The binder covered a surface of strands and loops, with a small contribution from a helix, on a bacterial phage associated protein. Aromatic and aliphatic side chains lay there among polar and charged ones.

Target sequence: MQTTANTIPTGSIRTFGDYGVMYIVGTPAEQLPDGDWLVNIELPESGEHTQYKLSHIVQDPKAA

Starting minibinder, 91 residues: SPEPSEEEIRRIAEEVVRKFGKELPGAEVERVEVRLRGGRVVLILLVLRLRSAEPLSEKIERDIVRELLKELGYSEDEVNVRILLPARRNQ

Nothing was tested at the bench; all structures and changes in binding were computed. Each variant was made from, and compared with, the baseline, meaning the best design up to that point.

The first variant had glutamine in place of Ala87, in a binder loop, and its predicted affinity was about the same. The glutamine kept alanine's contact with target His49 and added a hydrogen bond to target Asn40. Polar groups give up water to pair with each other, which may explain the lack of benefit. The starting design remained the baseline.

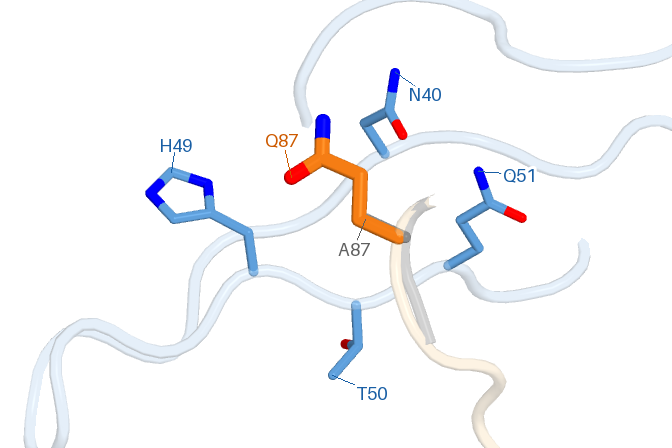
Glutamine (orange) in place of binder Ala87 (gray), with target Asn40, His49 and Gln51 in blue. Only one of the repeated predictions is pictured each time, with dashes for its possible hydrogen bonds; the text follows the consensus of the predictions, so the two can differ.

With tyrosine in place of both Val42 and Glu61, and phenylalanine in place of Ala53, the modelled interaction got weaker. Glu61, on the binder's second helix, had formed a salt bridge with target Lys53 and a hydrogen bond with target His56. Tyrosine only rested against the histidine, a plausible cost, though the other substitutions could have contributed. None was kept.

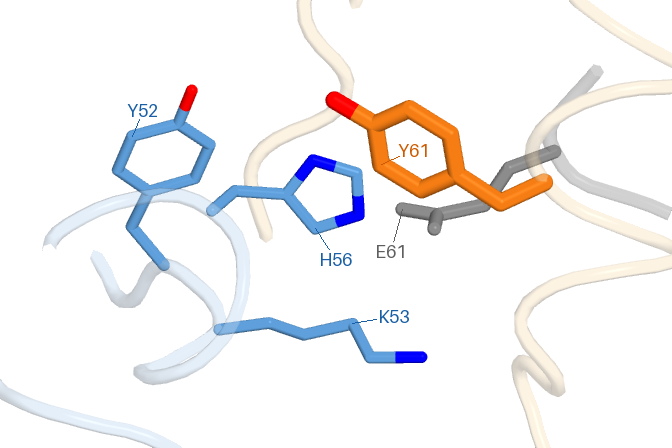
Tyrosine in place of binder Glu61, with target Tyr52, Lys53 and His56.

Lysine in place of Arg35, isoleucine in place of Val47 and aspartate in place of Ser57 gave higher predicted affinity and became the baseline. On the binder's first strand, Lys35 still touched target Val21 but lacked arginine's salt bridge to target Glu45; the other new residues merely grazed the target. Elsewhere, binder Arg37, Leu43 and Arg82 gained contacts with target Asp18, Tyr19 and Asp60, respectively, so the benefit may have been indirect.

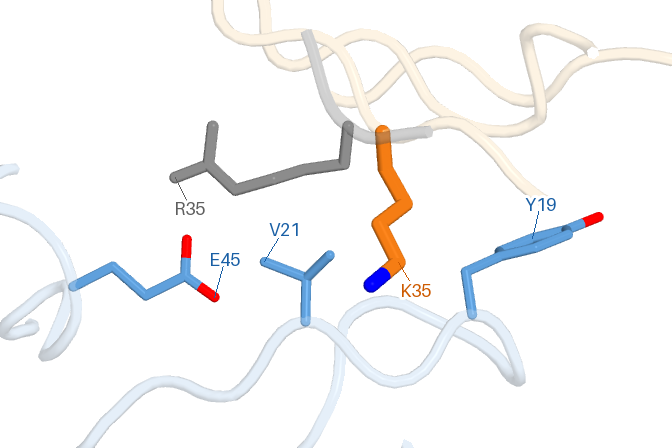
Lysine in place of binder Arg35, with target Tyr19, Val21 and Glu45.

Tryptophan in place of Ala53, isoleucine in place of Leu84 and histidine in place of Leu85 made the modelled interaction far weaker. In the baseline's third strand, Leu84 nestled among target Phe16, Leu43, Thr50 and Tyr52, while Leu85 paired its backbone with target Gln51. Disturbing that strand was a likely cause, but the variant could not be placed reliably on the target. It was discarded.

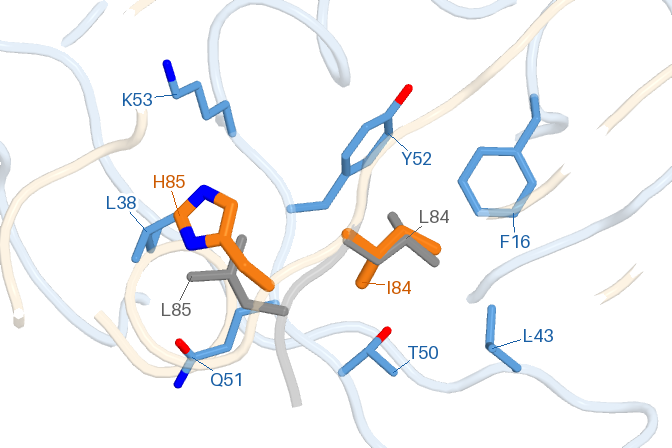
Isoleucine and histidine in place of binder Leu84 and Leu85, overlaid on the baseline pose, with target Phe16, Leu38, Gln51 and Tyr52.

Arginine in place of Val42, glutamine in place of Leu43 and asparagine in place of Arg89 left predicted affinity essentially unchanged. On the binder's second strand, position 42 lost its contact with target Tyr19, whereas Gln43 hydrogen-bonded to the backbone of target Phe16 and Val21. Position 89 made no lasting contact either way. Gains and losses may have cancelled, and the baseline stood.

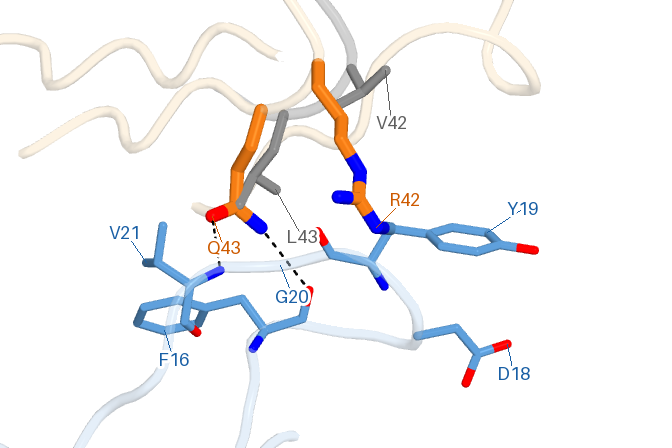
Glutamine and arginine in place of binder Leu43 and Val42, with target Phe16, Tyr19 and Val21.

Phenylalanine in place of Leu56 made the modelled interaction stronger. This binder loop residue already made a backbone hydrogen bond with target Lys53; phenylalanine preserved it and also lay against the lysine. An aromatic ring suits lysine's long hydrocarbon stem, and that added packing probably explained the gain. Phe56 was carried forward.

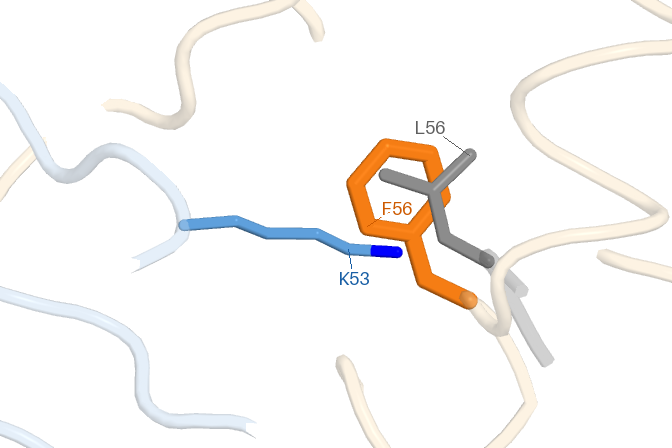
Phenylalanine in place of binder Leu56, with target Lys53.

A variant with leucine in place of both Glu33 and Ala87, and asparagine in place of Arg82, had far lower predicted affinity and was dropped. On the third strand, Asn82 retained a hydrogen bond to target Tyr52 but not the salt bridge to target Asp60. Leu87 lost the backbone pairing that alanine by then made with target His49, and binder Phe56 came away from target Lys53. These losses could not be weighed separately.

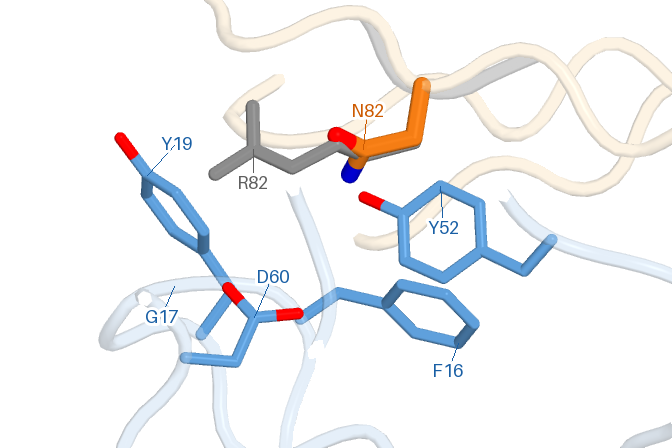
Asparagine in place of binder Arg82, with target Phe16, Tyr52 and Asp60.

Tyrosine in place of Phe20 made no appreciable difference to the modelled interaction. Neither ring, on the binder's first helix, engaged the target consistently, so the added hydroxyl presumably had no partner there. The baseline kept phenylalanine.

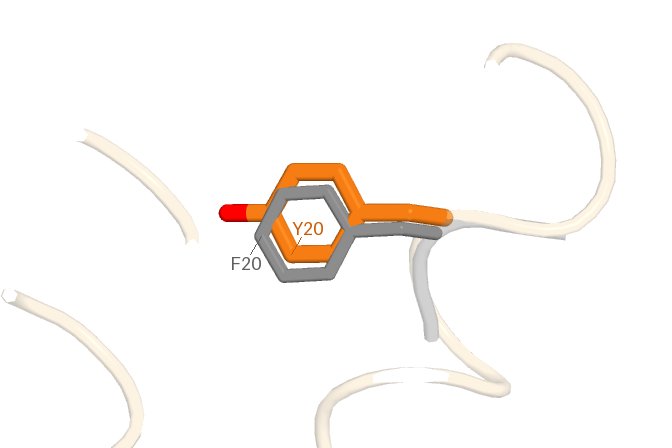
Tyrosine in place of binder Phe20, with no target residue near enough to show.

With threonine in place of both Glu61 and Leu84, and asparagine in place of Ala87, predicted affinity was far lower. Thr84 still reached target Phe16 and Tyr52, but not target Leu43 or Thr50. Thr61 gave up the salt bridge to target Lys53 and contact with target His56, and Asn87 lost the backbone bond to target His49. Threonine was perhaps too short at both sites. The variant was set aside.

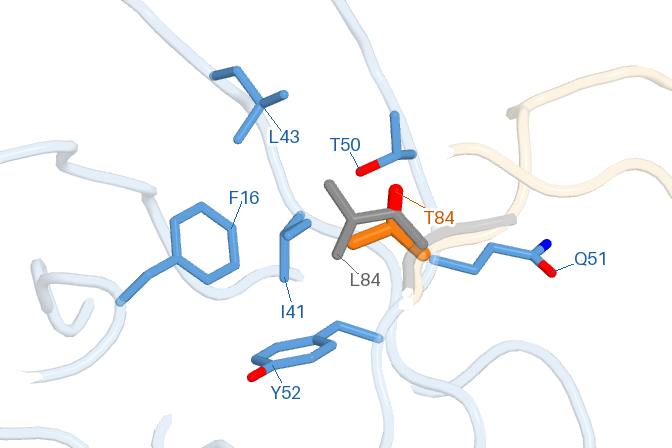
Threonine in place of binder Leu84, with target Phe16, Leu43, Thr50 and Tyr52.

Tyrosine in place of Leu84, on its own, left the modelled interaction far weaker. No dependable arrangement of the complex emerged. The space that leucine occupied between target Phe16, Leu43 and Tyr52 probably could not accept a larger, rigid ring with a polar tip, and leucine stayed.

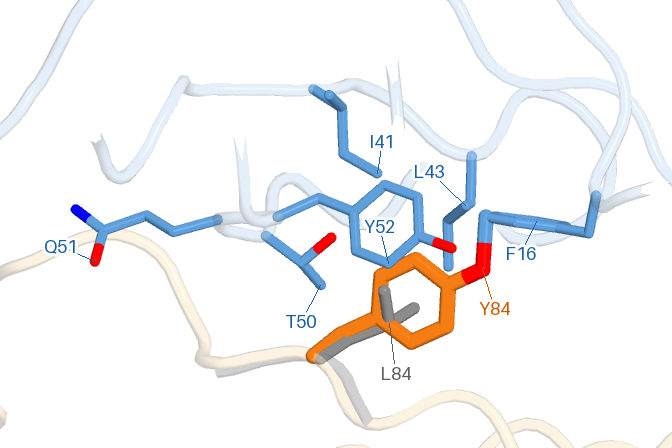
Tyrosine in place of binder Leu84, with target Phe16, Ile41, Leu43 and Tyr52.

Arginine in place of both Leu45 and Glu54, with proline in place of Asp57, lowered predicted affinity sharply. Arg45, on the second strand, still met target Phe16 but brought a charge to a hydrophobic patch. In the loop, Arg54 traded contact with target Pro33 for a salt bridge to target Glu30, while Pro57 may have strained the backbone. Binder Leu84 also lost touch with target Leu43. Any of these might have mattered, and the baseline was retained.

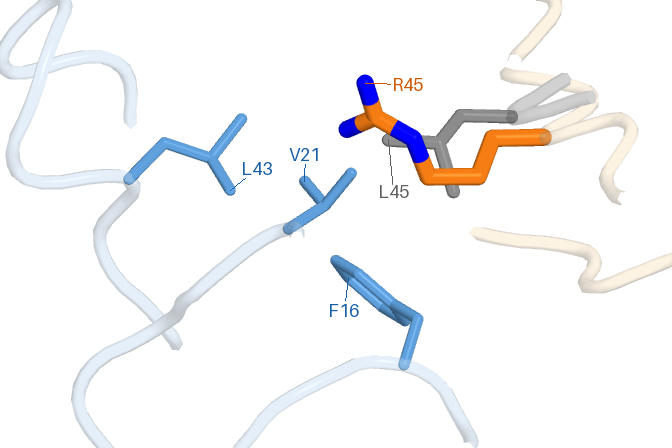
Arginine in place of binder Leu45, with target Phe16, Val21 and Leu43.

Phenylalanine in place of Leu45 and leucine in place of Phe56 produced a much weaker modelled interaction. Phe45 reached target Val21 as well as Phe16, but binder Leu43 lost its own contact with that target ring, suggesting crowding. The return to Leu56 also undid the packing against target Lys53. Neither substitution was adopted.

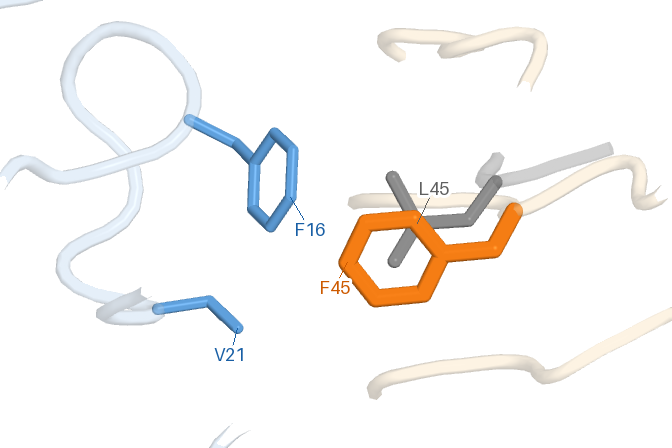
Phenylalanine in place of binder Leu45, with target Phe16 and Val21.

With tyrosine in place of Arg37, predicted affinity held roughly level, and the baseline did not change. This first-strand arginine had bonded to the backbone of target Asp18 and leaned on target Tyr19. Tyrosine did neither, and the bridge from binder Arg82 to target Asp60 also disappeared, which implied that these contacts contributed little.

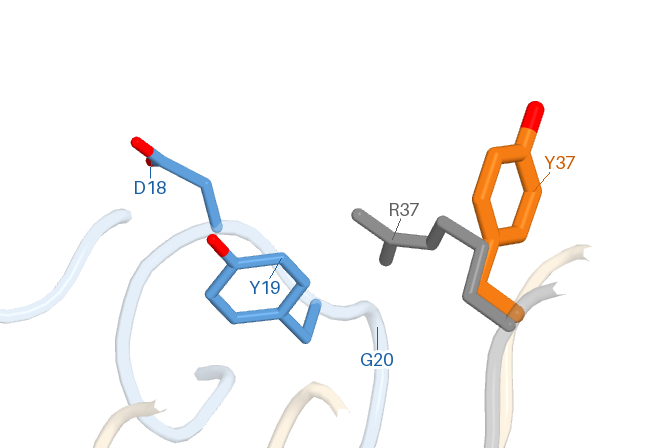
Tyrosine in place of binder Arg37, with target Asp18, Tyr19 and Gly20.

Glutamate in place of Arg31, tyrosine in place of Phe56 and alanine in place of Leu84 greatly weakened the modelled interaction. On the first strand, Glu31 turned a salt bridge with target Glu48 into a meeting of like charges. Tyr56 only brushed target Lys53, and Ala84 gave up leucine's hydrophobic packing. Each was a credible cause, and all were rejected.

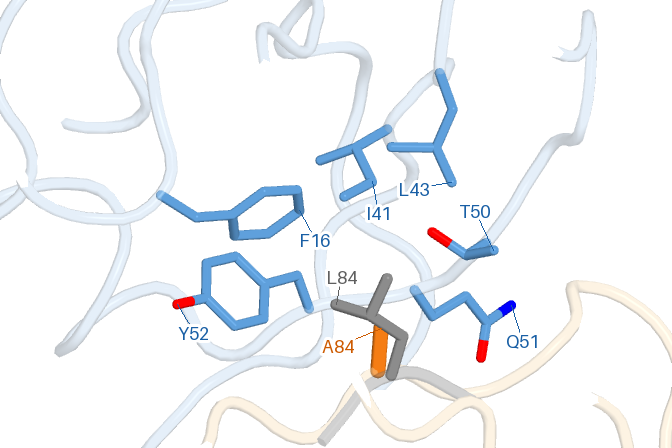
Alanine in place of binder Leu84, with target Phe16, Leu43, Thr50 and Tyr52.

For phenylalanine in place of Ala53, isoleucine in place of Arg82 and lysine in place of Ala87, predicted affinity came out much lower. Phe53, in a loop, settled against target Glu30 and Leu38, but Ile82 could not make arginine's polar links to target Tyr52 and Asp60. Lys87 lost the backbone bond to target His49, and binder Phe56 again released target Lys53. The new packing apparently did not compensate, so the baseline stood.

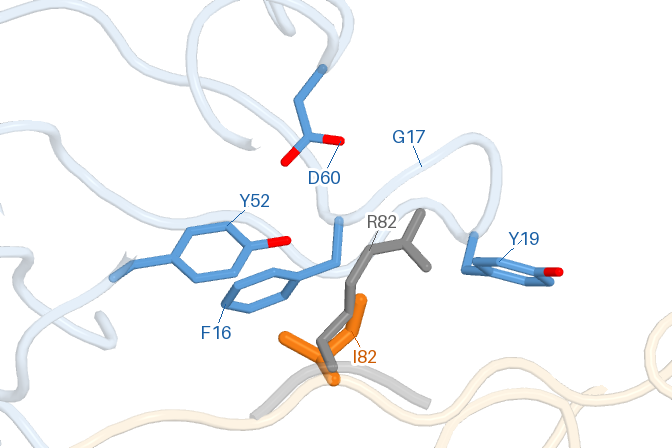
Isoleucine in place of binder Arg82, with target Phe16, Tyr52 and Asp60.

Alanine in place of Pro86, together with glutamine in place of Ala87, gave a stronger modelled interaction, and both were kept. Their own contacts did not explain this, since neither loop residue did more than skim the target. However, binder Leu84 shifted from target Thr50 to Ile41, binder Arg88 formed a salt bridge with target Glu30, and binder Glu33 no longer sat near target Glu48. Because Gln87 alone had been neutral in the starting design, removing the proline may have let the loop resettle, although that was never tested separately.

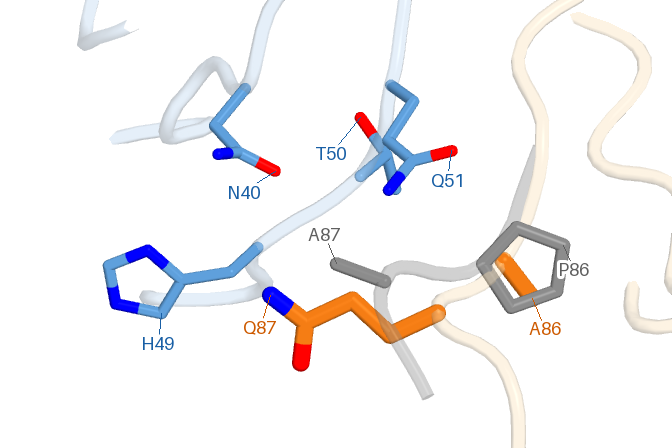
Alanine and glutamine in place of binder Pro86 and Ala87, with target Asn40, His49 and Gln51.

That variant was the best overall, with far higher predicted affinity than the start and a confidently modelled interface. Its new residues were Lys35, Ile47, Phe56, Asp57, Ala86 and Gln87.

Final sequence: SPEPSEEEIRRIAEEVVRKFGKELPGAEVERVEVKLRGGRVVLILLILRLRSAEPFDEKIERDIVRELLKELGYSEDEVNVRILLAQRRNQ

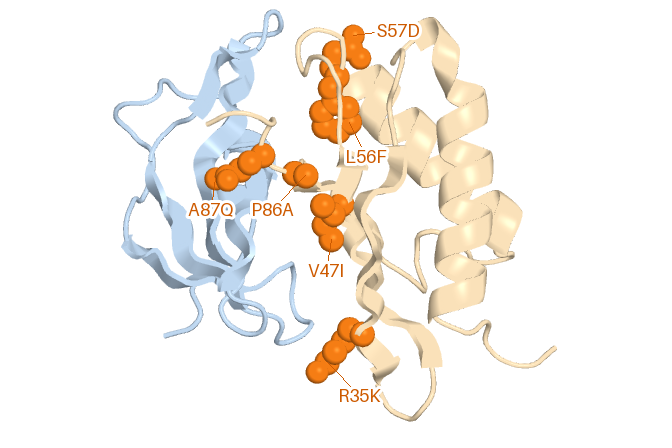
The final complex, with the target pale blue, the binder pale orange and side chains that differ from the start as orange spheres.

The predictions favored a binder that paired its third strand with target Gln51 through the Leu85 backbone and covered target Phe16 with medium-sized aliphatic side chains. Binder Leu84 was the clearest case: every variant that replaced it fared far worse, though only tyrosine was tried alone. Binder Leu43 and Leu45 completed the patch. A variant with glutamine at 43 was tolerated, whereas those with charge or extra bulk at 45 were disfavored.

Around that core, the predictions favored phenylalanine at binder position 56, against target Lys53. On the less direct evidence of combined substitutions, they also favored binder Glu61 beside target Lys53 and His56, binder Arg82 beside target Tyr52, a positive charge at binder position 31 facing target Glu48, and alanine and glutamine at loop positions 86 and 87. Extra hydrogen bonds at the rim brought little predicted benefit. The changes to avoid were those that resized the core leucines, brought like charges together or pulled the binder's loop away from target Lys53.